Student: The target is UbiE, a C-methyltransferase of ubiquinone and menaquinone biosynthesis.

Its sequence: MRVRESGMPEQLYWESLFDIDLIMEKMDISKDIDLLVEFGSGYGTFTIPSAGRINGKIIALDIDLEMLKIVNSQLDSNNIKNVTCHNRDFITEGTGVKDSSVDYVMLFNILHHSKPQEILNESYRILKFNGRIGIIHWNYDSTTPRGPNMSIRPKPEDLIKLVQTIGFKLKKEDLVNLPPYHYGIIAYK

The starting minibinder, 65 residues long: MPDLSAMTDEELFFYIFLSFAQDPNLSRATLGAFLQAMRDKGMLVTPAQKMLYERAKRAYDKRPR

Co-folded model of the target and the binder:
Amino acid sequence: MRVRESGMPEQLYWESLFDIDLIMEKMDISKDIDLLVEFGSGYGTFTIPSAGRINGKIIALDIDLEMLKIVNSQLDSNNIKNVTCHNRDFITEGTGVKDSSVDYVMLFNILHHSKPQEILNESYRILKFNGRIGIIHWNYDSTTPRGPNMSIRPKPEDLIKLVQTIGFKLKKEDLVNLPPYHYGIIAYK
Amino acid sequence: MPDLSAMTDEELFFYIFLSFAQDPNLSRATLGAFLQAMRDKGMLVTPAQKMLYERAKRAYDKRPR
């Protein structure tokens, strides 16, 4: 098991960086969602809380089989029935989800580690008309405890422009503040 | 509930954090004790401490009296 310098397990440290309840509220994770697709579920940090807040189902995608084993273990121990995990390289293989079938695509801490255009195009394809993406990204701030090197870290306005270039629309809020370390973007098909 | 005042700041931080992870319906009394313990120890300095305090405060305010 990986251990932080303070002796804390890496998953616990990772999860301590987020105000999960605020994120669920501000990123519009709501009962009206019938189908949610998560790109890069990781430890299930956002997967598990989301499952309890929606009436529908989650398809959790990750290329790392060991991460999905962790998520499945948590699903079993918490008797959660509305999440299905798929071990999948969604960059090269897409999601396997049919066109215009999804209400919400969750892109939390994923767009800097991969080809963001490919992920956004696949998100756009699978979303229903008026369906939405939720993006969380590290603030453009060199003092964040994690995040990509500042030389390659996108500014919020650049990420918004990319999202709009794909075809998404923002309604009223350009940015969602998710203190202390993050911001969010919600955009619609 | 253990003696919160006997914990170090790091111990208290992760005790509160884990309590949220284990029980989404922490009582108002428990949340009040967390808030008071953080205030008593001056744990309102770092961004992480402020975030945890605000998280507990929101939950406290939502709980019925």

What is the site like?

Tutor: The target offers L12, Y13, E15, S16, L17, I20, D21, L22 and E25 in helices, and F18, D19, P179, P180 and Y181 in loops, mixing nonpolar and acidic surface. All structures and outcomes here are computed, and none is measured.

Student: Is pairing E10I in binder helix 1 with P47F in helix 3 a neutral change?

Tutor: The starting binder has no reliable placement, so its contacts are unknown. The pair is predicted to be detrimental. This variant cannot be placed either, and neither swap can be singled out.

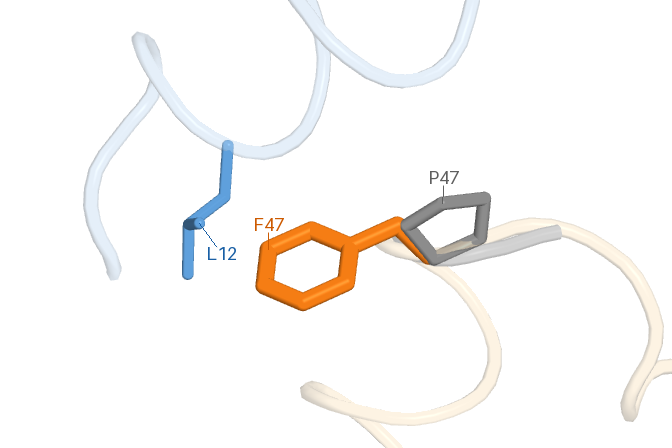
P47F near target L12, with the old binder laid onto the new pose (old side chain gray, new orange, target residues blue). Each close-up shows one of several predicted models, with close polar atoms joined by dashes; the description keeps to bonds found in a majority of the models.

Student: Are R55I and R58H, both in helix 3, expected to increase affinity?

Tutor: No, a decrease is expected. The pose stays uncertain, but losing two positive charges may suit an acidic site poorly.

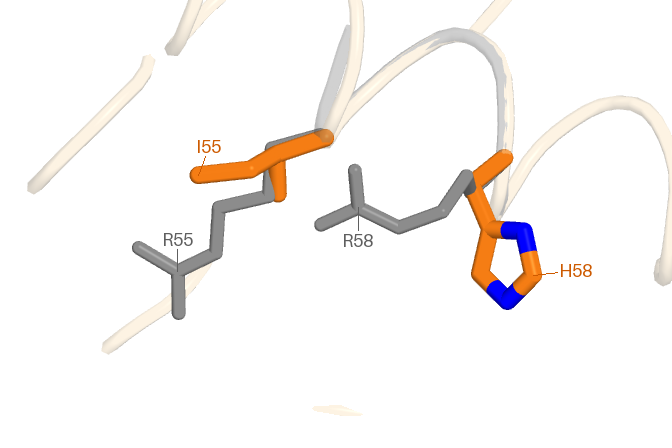
R55I and R58H, with the old binder overlaid on the new pose and no target residue near enough to draw.

Student: Relative to the parent sequence, the best so far, would M51R in helix 3 raise or lower binding?

Tutor: Lower it, the prediction says. No dependable contacts explain this, though a charge replaces a flexible nonpolar chain.

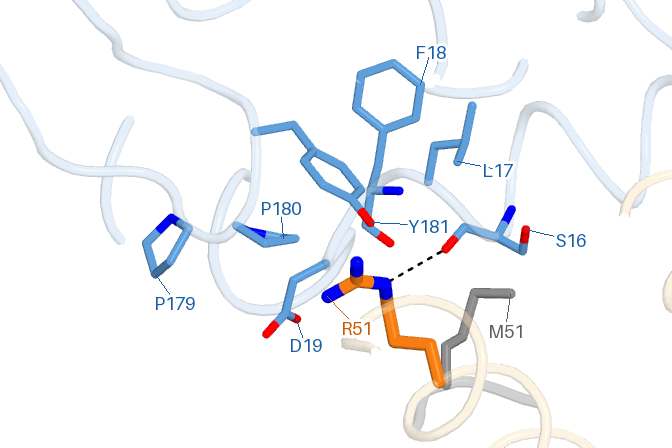
M51R, overlaid in the new pose, with target S16, L17, F18, D19, P179, P180 and Y181.

Student: Is R58E with K62H, further along that helix, neutral?

Tutor: No, it is modelled as detrimental. Placement remains unresolved, but a more negative helix might be repelled by the target's carboxylates.

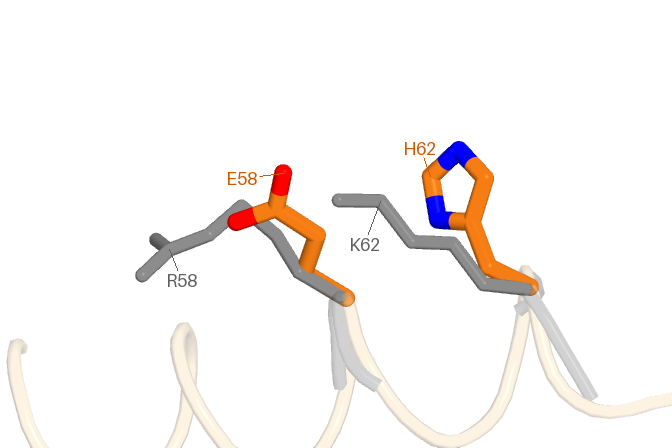
R58E and K62H, overlaid in the new pose, with no target residue within drawing range.

Student: Is R55I alone expected to increase affinity?

Tutor: No, a decrease is expected. Even without a trustworthy pose, this isolates a preference for arginine over isoleucine here.

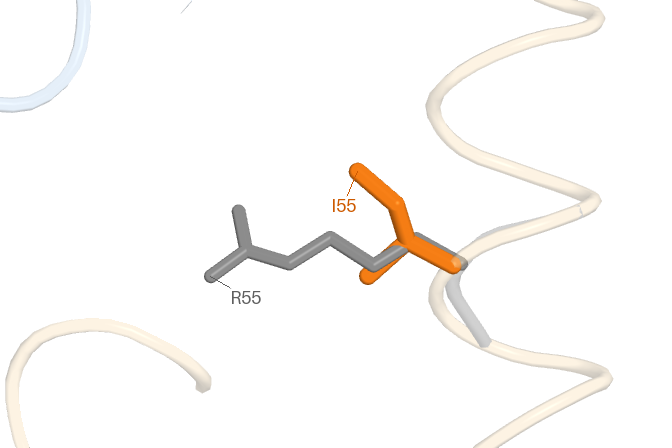
R55I, overlaid in the new pose, with no target residue close enough to show.

Student: Would F13L in helix 1, together with P47K, raise or lower binding?

Tutor: Lower it, by prediction. An aromatic ring and a rigid proline go together, and the unsettled pose cannot tell us which matters.

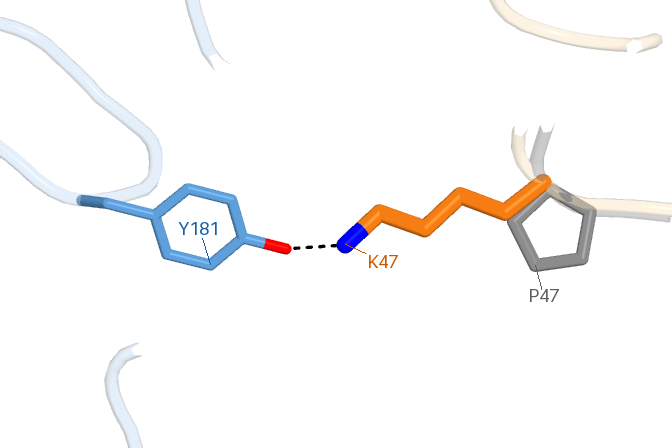
P47K, overlaid in the new pose, with target Y181.

Student: Is F17T in helix 1, combined with R55N, neutral?

Tutor: No, it is predicted to hurt, again without a clear placement. Losing the arginine would fit the R55I result, but the threonine may contribute.

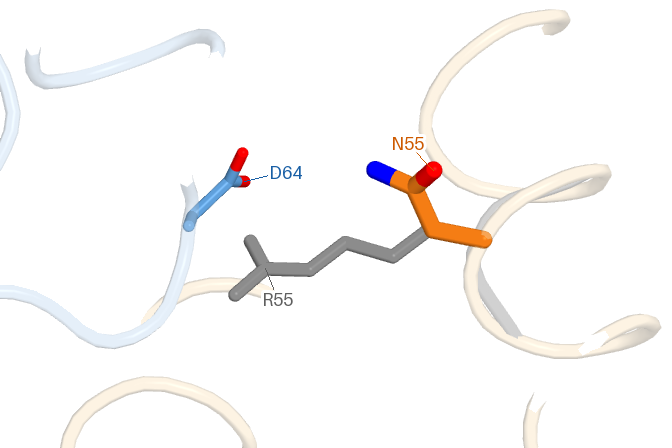
R55N, overlaid in the new pose, with target D64.

Student: Is F14Y, in helix 1, expected to increase affinity?

Tutor: No, little change is expected. The added hydroxyl seems tolerated but doesn't settle the pose. The starting design remains the parent sequence.

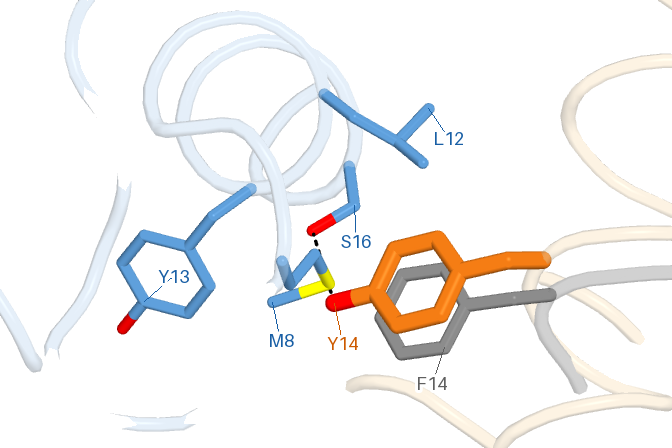
F14Y with target M8, L12, Y13 and S16.

Student: Would F17V raise or lower binding?

Tutor: The phenylalanine has no reliable contacts to compare. The swap is predicted to raise binding, and this variant becomes the parent sequence. The binder now has a defined pose, with its valine against target L12 and S16. Perhaps the large ring keeps helix 1 from seating, while a compact nonpolar group fits.

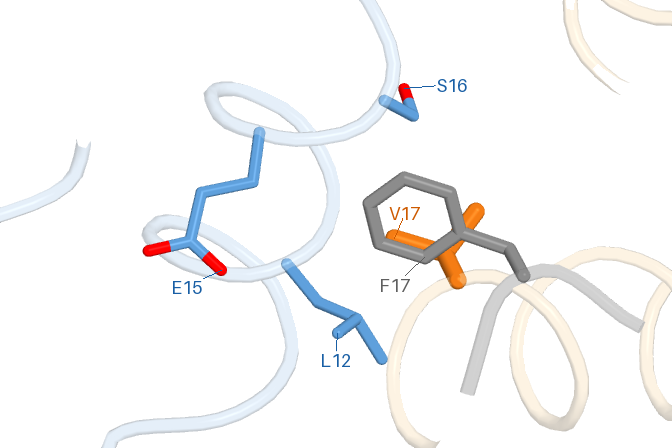
F17V with target L12, E15 and S16.

Student: Is A21N, one turn along helix 1, neutral?

Tutor: The alanine only grazes target E15. The swap is predicted to be strongly beneficial and is carried forward. Asparagine hydrogen-bonds to E15, and binder F14 gains contact with target S16. An amide donating to the carboxylate plausibly steadies the helix.

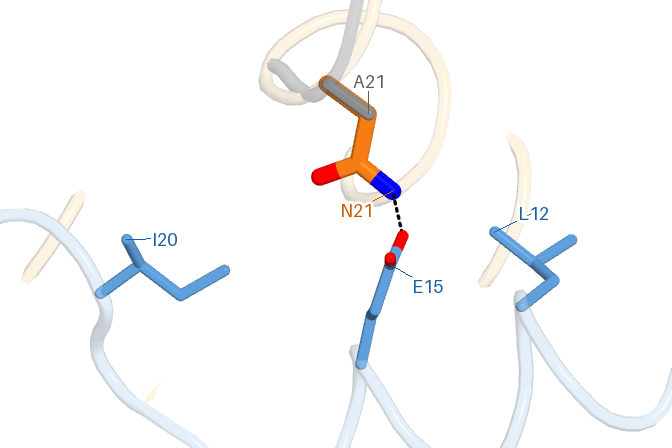
A21N with target L12, E15 and I20.

Student: Is V17L expected to increase affinity?

Tutor: The valine rests on target L12 and S16, and a large decrease is expected on replacing it. Leucine meets the same residues and binder R55 gains contact with target D21, but binder F14 loses target Y13. The longer chain probably nudges the helix away, consistent with phenylalanine also being too bulky.

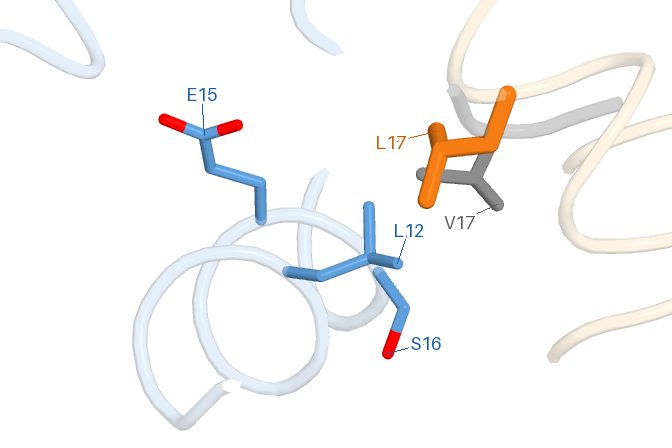
V17L with target L12, E15 and S16.

Student: Would R58K raise or lower binding?

Tutor: This arginine forms a salt bridge with target D19 and lies against target L22. Lysine lowers predicted binding sharply, and the pose becomes uncertain. Charge alone seems insufficient: arginine's reach and flat guanidinium group may allow both contacts at once.

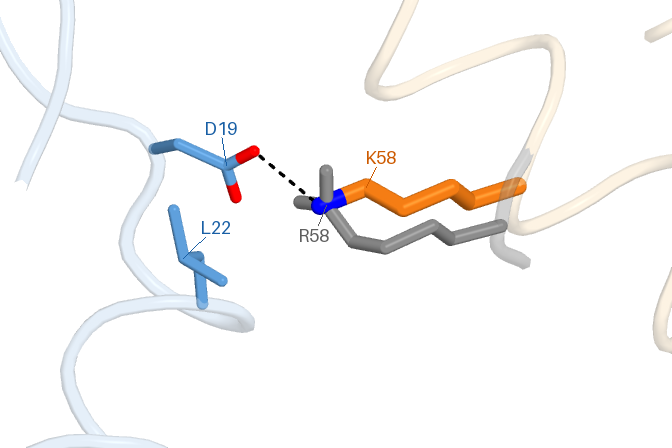
R58K with target D19 and L22.

Student: Is F20H in helix 1, together with K62R, neutral?

Tutor: Binder F20 brushes target D21, and binder K62 forms a salt bridge with target E25. The pair is predicted to be beneficial, so both enter the parent sequence. Histidine still just brushes D21, and arginine keeps the bridge. These unchanged contacts don't explain the gain, and neither swap earns sole credit.

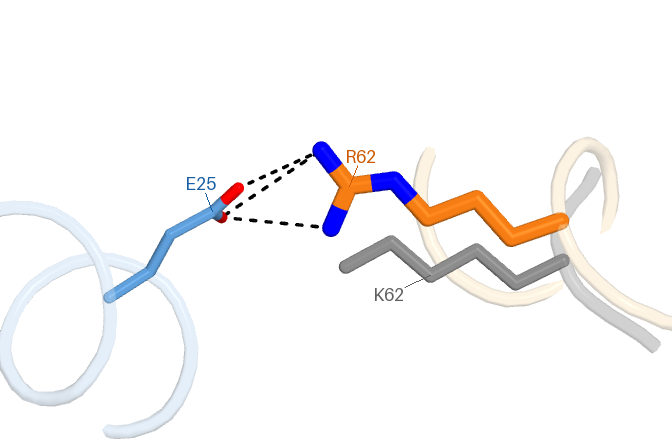
K62R with target E25.

Student: Is R62A expected to increase affinity?

Tutor: The arginine pairs with target E25, and a decrease is expected without it. Alanine makes no lasting contact. Binder M51 also loses target L17, and binder R55 loses its bridge to target D19, suggesting that this end anchors the rest of helix 3.

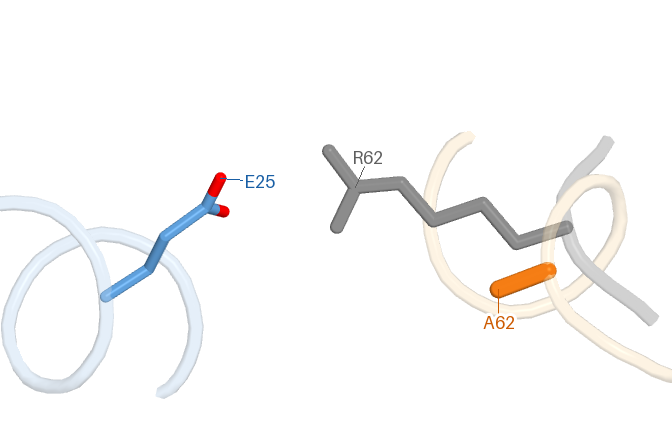
R62A with target E25.

Student: Would M51N raise or lower binding?

Tutor: The methionine nestles against target L17, F18, D19 and P180. Asparagine lowers modelled binding greatly, leaving no dependable pose. A short polar amide probably cannot fill this largely nonpolar patch, and the earlier M51R result fits the same preference.

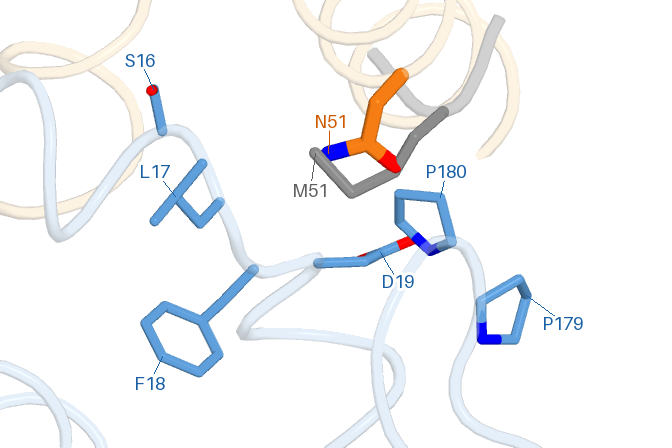
M51N with target S16, L17, F18, D19, P179 and P180.

Student: Is F13Q with R62K neutral?

Tutor: Binder F13 leans on target S16, and binder R62 bridges to target E25. The pair is predicted to be very detrimental. Glutamine holds no steady contact, and lysine scarcely reaches E25. Binder F14 loses S16, and binder R55 its bridge to target D19. Both helices may loosen, but lysine forms the E25 bridge in an earlier parent sequence, so it cannot simply take the blame.

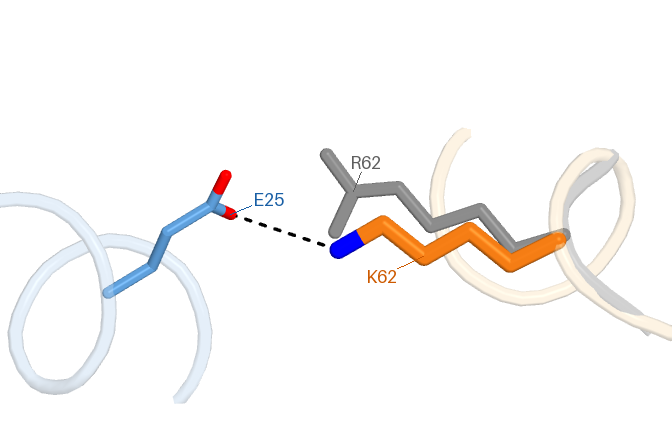
R62K with target E25.

Student: Is A48I, in helix 3, expected to increase affinity?

Tutor: The alanine lightly touches target Y181, and a large decrease is expected from the swap. Isoleucine presses against Y181, but the binder shifts and its M51 loses target L17. The extra bulk seems to buy one contact at the expense of the overall fit.

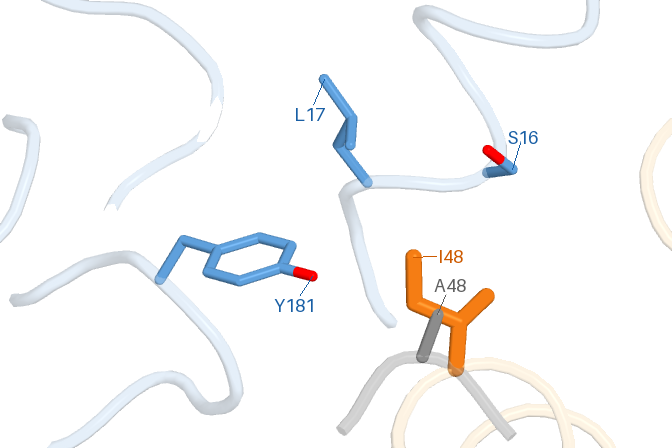
A48I with target S16, L17 and Y181.

Student: Which variant comes out best overall?

Tutor: The one carrying F17V, F20H, A21N and K62R. It is predicted to bind far better than the start, with a confidently modelled interface.

Its sequence: MPDLSAMTDEELFFYIVLSHNQDPNLSRATLGAFLQAMRDKGMLVTPAQKMLYERAKRAYDRRPR

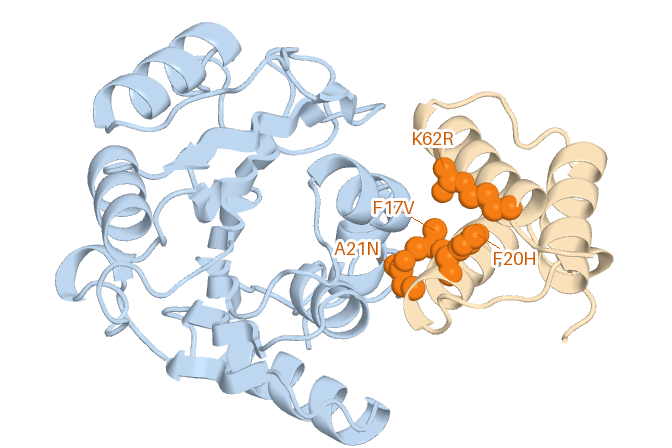
The whole final complex, with the target pale blue, the binder pale orange, and side chains that differ from the start as orange spheres.

Student: So what does this target want from a binder?

Tutor: On binder helix 1, the predictions favor close nonpolar packing. Aromatic F13 and F14, with V17 and L18, together cover target L12, Y13 and S16. Position 17 does best with compact valine. Position 21 prefers asparagine to alanine, although its hydrogen bond to target E15 is not among the final model's main contacts.

On helix 3, they favor a nonpolar beginning followed by arginines. Binder P47 lies on target P180 and Y181, position 48 stays small, and M51 fills the patch around target L17 and F18. Binder R55 then bridges to target D19 and D21, binder R58 to target D19, and binder R62 to target E25.

They disfavor extra bulk at binder positions 17 and 48, polar or charged groups at 51, and removing those arginines, even for lysine at 58.